The target is guanylate kinase from a Bacteroidota bacterium.

Target sequence: MKALLLTGPSGSGKTTIAHLLLQEYPQFVFSVSATTRPPRPNEVPGKDYYFLTEAEFDQELEQGGFVEWERLYSGYRYGTLHRELERIRASGRIPLFVKDVKGTLTLQKKLDEGAVSVFVLPPSIQVLRERLLARAPEPPADLEERLARAAFEIQLAPEFSFLLYNDELDKALRRLRPLIERHFL

Starting minibinder: SLEEKLATLEEWLGSLKTRKKIVKAARKKYSESEYSFRYGNLAELIQEFIEFIEEKIAAIRRENQ

Computed backbone of the complex, before any changes:
């Protein structure tokens, strides 16, 4: 099974790019991650995430239910369930993953030659800062910590198949379309 | 703790500097190949983050003197 993996630091725009790709290419289906993070008011269980309790996550771990999992700096855990890959395989469509950097590295290794990964980069630290500030009316309390973590994550970019600078969304998509057509269509 | 934060930042700074050297070498080696776009301006972006982390470390040290 060939899969498209999008990753990059928080604020890089990877989720927005993924949503637009899903609209443009009906051949792709979003892979739903499991998390111990509580749902936000606008999130739908089974569509945005499989929201698990800590105990449920531990049970899946003990039973070997995860392809990959990571504890993120927030303290919450995220992972890809084997049953999610089975669900997508049964659909006959192409899985699109949007994941944290470490989880994407692990998934890429497990999928081997079946993975085409894209690390979504901001064009500069200043643009990344501006994007993180623009997400809500008030600055996030942990802005400086997010930028510091982005520093660590960005040095991992060469571990992935392709780099995509998200300077402008339209331009980023124009660069991404030939890659998708070459590797998946 | 502050000591733990500083240790983490120093570790990340070391990783960034090492990775910058590797990226620069790879870009030079593959400059005339299809792989050159994989490395693009990454070294320059890493340098921006190096400077950011260096300033955070310096600020922590100034506040605790």

All structures and binding effects described here were computed, not observed in experiments.

The first variant was R19I/E48K. Binder R19 had a salt bridge to target E159, lay against Q155 and P158, and hydrogen-bonded to the Q155 backbone. Binder E48 sat on target S124 and I125, bonding to the I125 backbone. The variant ranked far worse, with no reliable binding pose. Neither replacement could make the original polar interactions, a plausible cause, though their effects could not be separated.

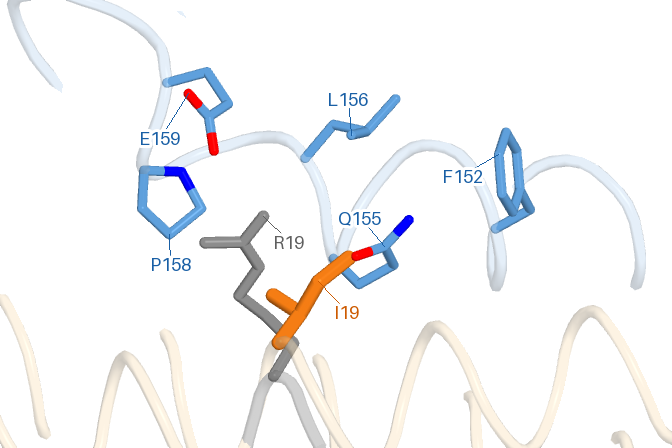
R19I laid onto the earlier pose near target Q155, P158 and E159, with the old side chain gray, the new one orange and target residues blue. In every panel, a dashed line is a polar contact in that particular model; the text follows the consensus of the predictions, so the two can differ.

Next came R38T/I46S/F49P. Binder R38 and I46 only grazed target L163 and I154, respectively, while F49 nestled among I125, L128, A150, A151 and I154. The calculation strongly disfavored this variant and could not place it with confidence. Proline is the natural suspect, since it removes a large hydrophobic ring and tends to break helices, but it was not tested alone.

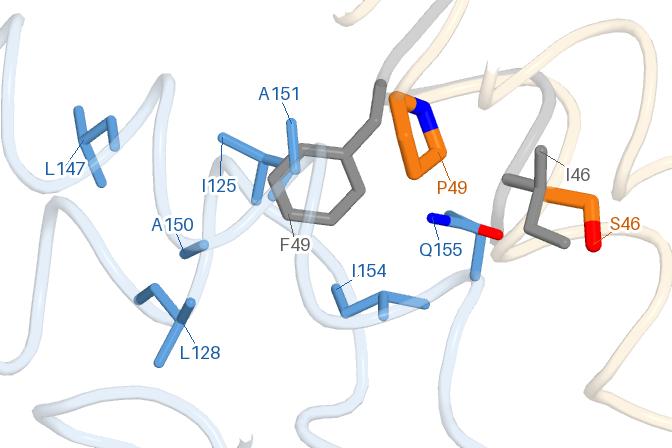
F49P and I46S near target I125, L128, A151 and I154.

I53F changed a residue in the binder's third helix that rested on target A148 and A151. It ranked worse. The phenylalanine touched only A148, and binder R19 lost its salt bridge to target E159. A bulky ring may fit poorly where a helix lies close against alanines.

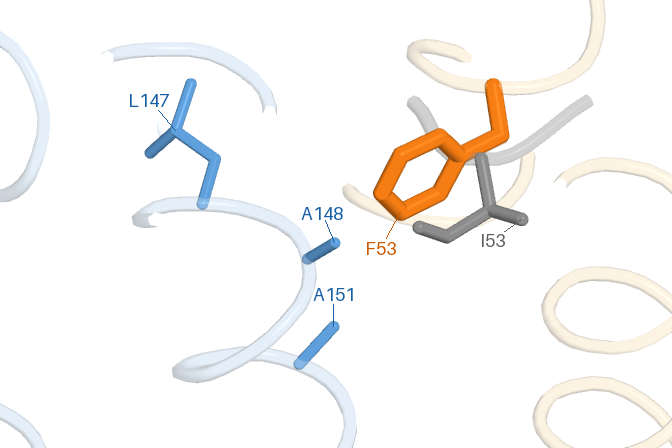
I53F beside target L147, A148 and A151.

In the same helix, L45Y replaced a leucine that contacted target L121, S124 and I154. This was predicted to destabilize the complex greatly. The tyrosine added contacts with P122 and P123, including a hydrogen bond to the P122 backbone, but binder L42 lost both L121 and its backbone bond to Y165. The larger residue apparently made its gains at a neighbor's expense.

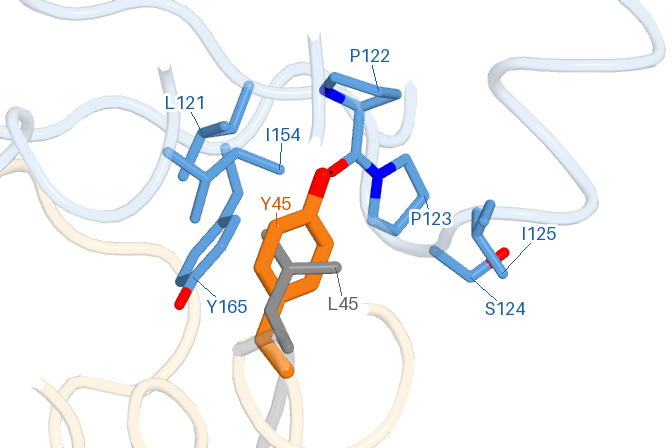
L45Y among target L121, P122, P123, S124 and I154.

L9Y/R19K/R38F altered binder L9, which brushed target A148, R19, which paired with E159, and R38, at the edge of L163. The calculation favored it, making it the best design so far. Y9 settled onto A148, K19 kept the salt bridge, and F38 spread over target L163, L164, Y165 and R175, although binder L42 lost its bond to Y165. Added nonpolar contact may have helped, but this variant alone could not say which change mattered.

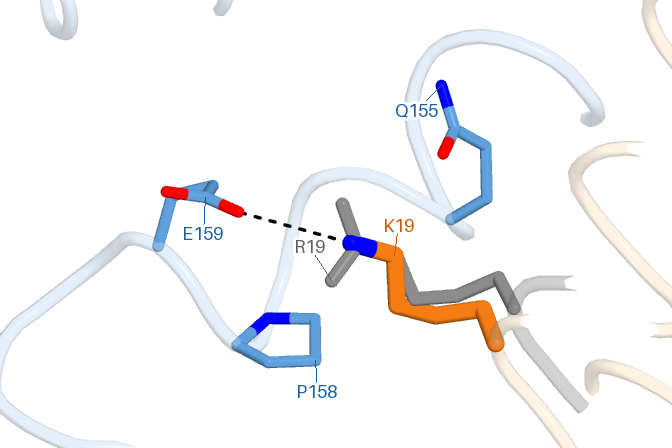
R19K beside target Q155, P158 and E159.

K56F was tried on that design, where binder K56, in the third helix, formed a salt bridge with target E144. The ranking stayed about the same, and the change was not kept. F56 lay across target E144, E145 and A148, so new packing perhaps just offset the lost charge pair.

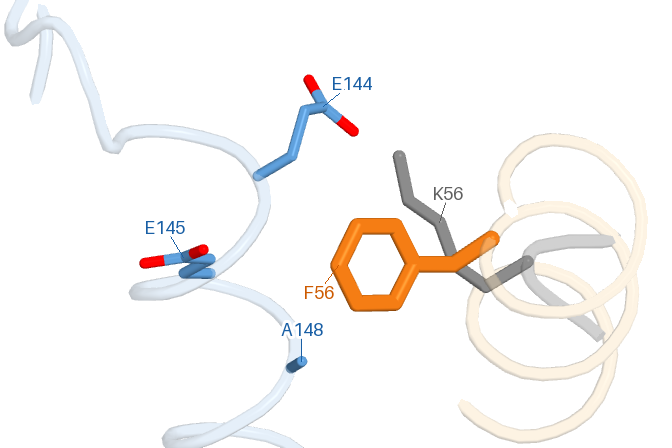
K56F against target E144, E145 and A148.

F38M/L42K/I53V involved binder F38, on the target stretch around L163, L42, against L121, A157, P158 and L163, and I53, on A148 and A151. The result was expected to be a much weaker binder, and its pose was uncertain. Putting a charged lysine into the hydrophobic surroundings of position 42 may have been the largest cost.

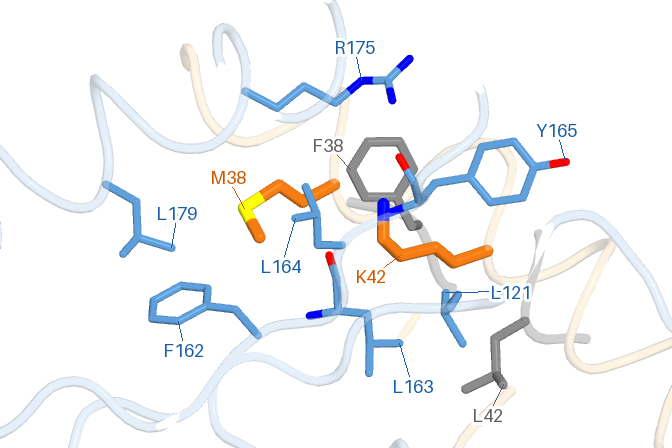
L42K and F38M near target L121, L163 and Y165.

Y9L took the first-helix tyrosine lying on target A148 back to leucine. This ranked worse. The leucine scarcely reached A148, suggesting that the longer aromatic side chain bridged the gap better. With the position now tested alone, Y9 appeared to have contributed to the earlier gain, and it stayed.

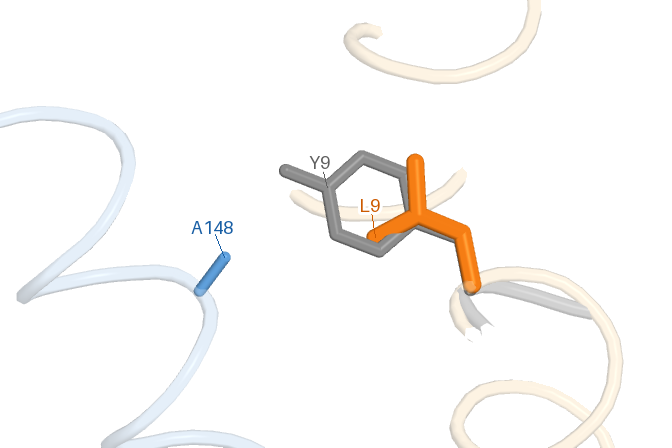
Y9L next to target A148.

In the second helix, E34Q neutralized a glutamate that touched target F162 and formed a salt bridge with R182. The calculation disfavored it. Q34 made no lasting contact with the target, so the negative charge was probably what had held this side chain there.

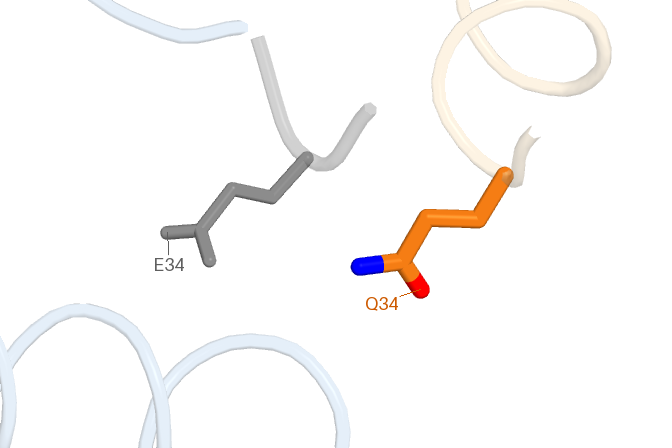
E34Q, with the old binder laid onto the new pose and no target residue close enough to draw.

F38R restored the starting arginine in place of the ring covering target L163, L164, Y165 and R175. It was predicted to stabilize the complex and became the best design so far. R38 hardly touched the target, and binder E34 lost its salt bridge, but binder Y39, N41 and L42 gained backbone hydrogen bonds to target Y165. Despite its broad contact, the phenylalanine may have kept this segment from seating well.

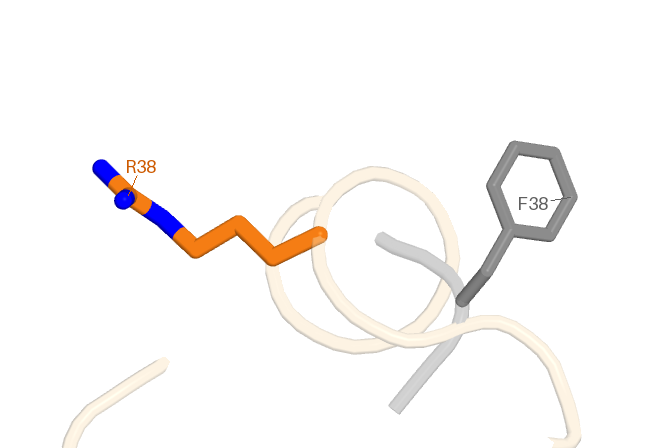
F38R, with the old binder laid onto the new pose and no target residue near enough to show.

S15A/K56F followed. Binder S15 was just within reach of target Q155, and K56 was paired with E144. The variant was expected to be a stronger binder and took over as the best design so far. A15 sat against Q155, F56 covered E144, E145 and A148, and binder K19 gained a hydrogen bond to the Q155 backbone. Alanine suits helices and may have allowed a snugger fit. K56F had been about neutral before, but on a different design, so the credit remained with the pair.

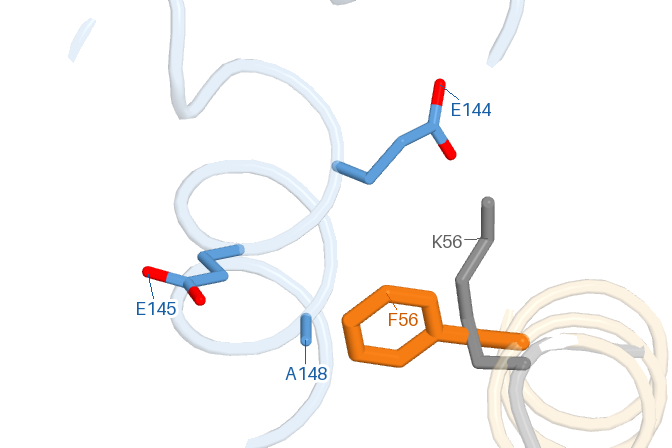
K56F alongside target E144, E145 and A148.

K19F/F49A/F52E replaced the binder lysine paired with target E159, the ring among I125, L128, A150, A151 and I154, and a second ring on I125, E144, L147 and A148. It ranked far worse. F19 lost the salt bridge and hydrogen bond, and A49 reached only I125 and A151. E52 found a salt bridge with target R129 but sat near the like charge of E144. One new charge pair probably could not repay so much lost packing and polar contact.

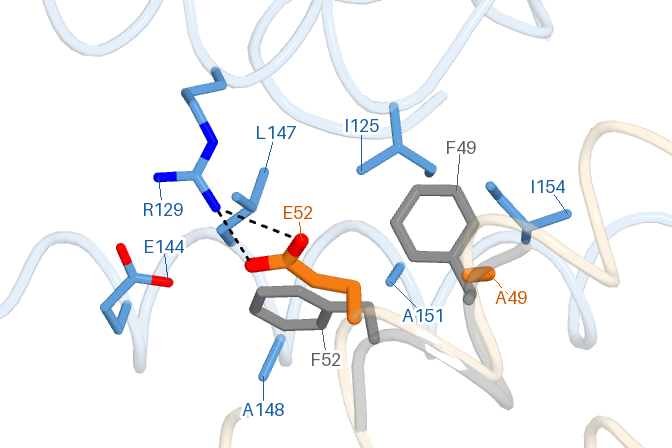
F52E and F49A near target I125, R129, E144 and A151.

A15L enlarged the first-helix alanine resting on target Q155. The calculation disfavored the change. Leucine additionally reached target F152, but binder K19 and Y39 lost their hydrogen bonds to Q155 and Y165, respectively. The extra bulk may have nudged the binder out of position.

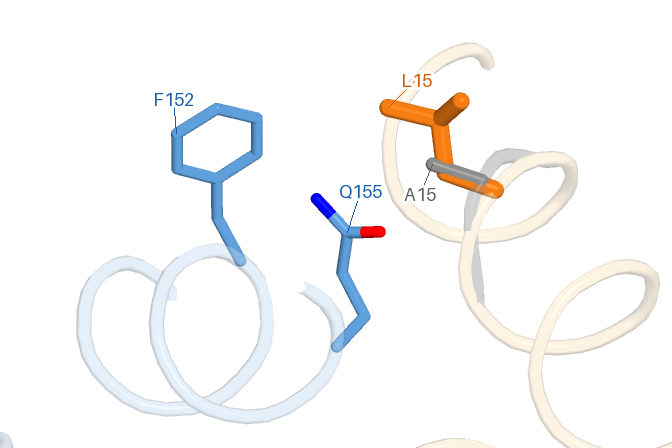
A15L beside target F152 and Q155.

L45V/I46T/F49L lay entirely in the third helix, where binder L45 touched target L121 and S124, I46 skimmed I154, and F49 filled the hydrophobic patch around I125. Together the changes were predicted to destabilize the complex severely, and no dependable pose emerged. Smaller side chains may have left the patch underfilled, and valine and threonine are also less comfortable in helices than leucine.

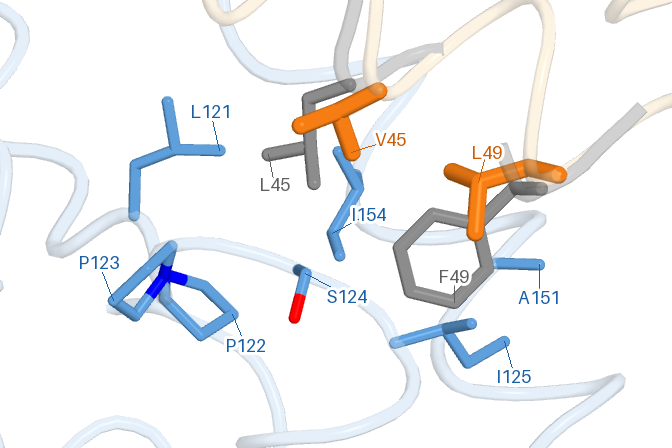
F49L and L45V near target L121, S124, I125 and I154.

Y9I/L16T/L42E changed binder Y9, on target A148, L16, on A151 and Q155, and L42, on L121, P158 and L163. This variant was expected to bind far more weakly, and the calculation left its placement unresolved. As with lysine earlier, a charge at position 42 seemed ill suited to its nonpolar neighbors, though other changes accompanied it both times.

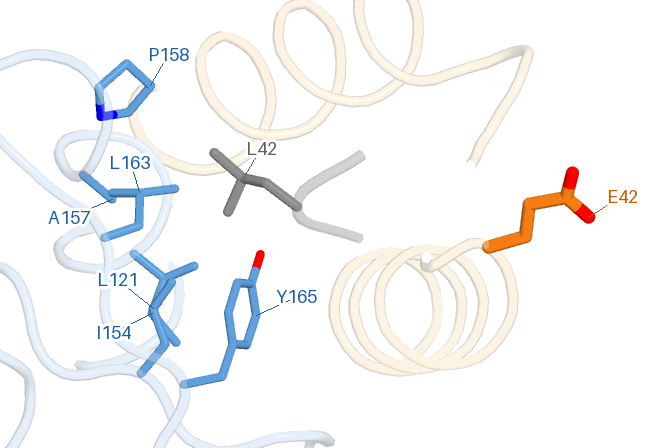
L42E laid onto the earlier pose near target L121, P158, L163 and Y165.

W12R exchanged a first-helix tryptophan that lay against target Y73, A148, R149 and F152. It ranked far worse. Arginine retained only F152, and binder A15 and K19 also lost interactions with Q155. A flexible, charged chain was probably a poor substitute for the broad ring, especially near the positive R149.

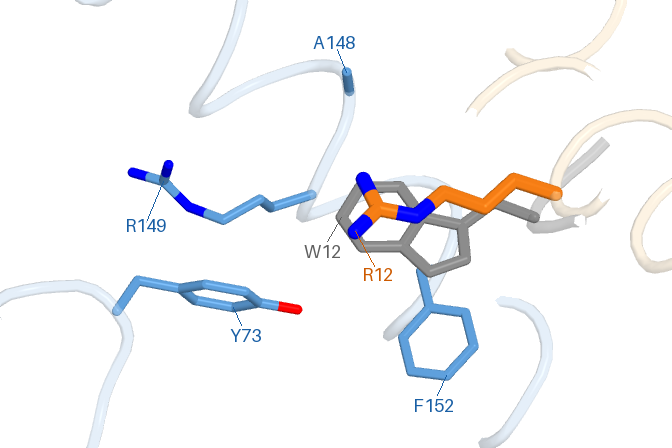
W12R near target Y73, A148, R149 and F152.

The best design overall was therefore the one reached with S15A/K56F. It carried L9Y/S15A/R19K/K56F relative to the start, ranked far better than that design, and had a confidently predicted interface.

Final sequence: SLEEKLATYEEWLGALKTKKKIVKAARKKYSESEYSFRYGNLAELIQEFIEFIEEFIAAIRRENQ

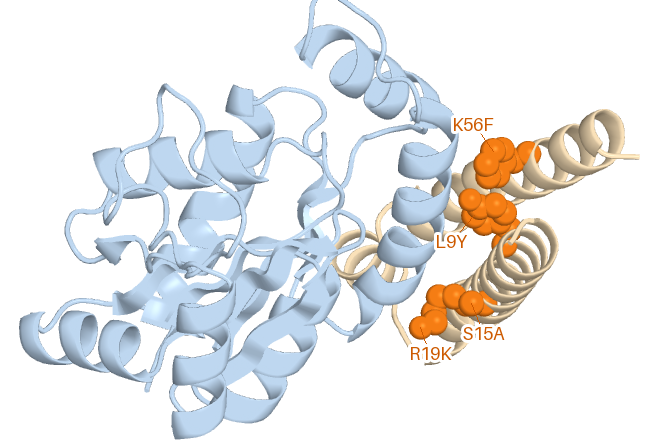
The final complex, with the target pale blue, the binder pale orange and side chains that differ from the start as orange spheres.

For this target, the predictions favored broad hydrophobic coverage of the helical surface formed by I125 and the stretch from E144 to Q155. The binder supplied it with aromatic rings at positions 9, 12, 49 and 52, supported by L16, I53 and F56. Single changes backed Y9 and W12, while the case for F49 and F52 rested on their contacts and on combined changes. Beside that surface, the favored designs kept leucines at binder positions 42 and 45 against target L121, and backbone hydrogen bonds to Y165 appeared more valuable than a ring at position 38. At the rim, they kept a positive residue at 19 for target E159 and a glutamate at 48 for the I125 backbone. Glutamate at 34 was also preferred to glutamine, although its salt bridge did not persist.

The calculations disfavored extra bulk at binder positions 15, 45 and 53, as well as variants that put charges at 12, 42 or 52 or replaced the ring at 49. A side chain that touched more of the target often ranked worse when neighboring residues lost their hydrogen bonds.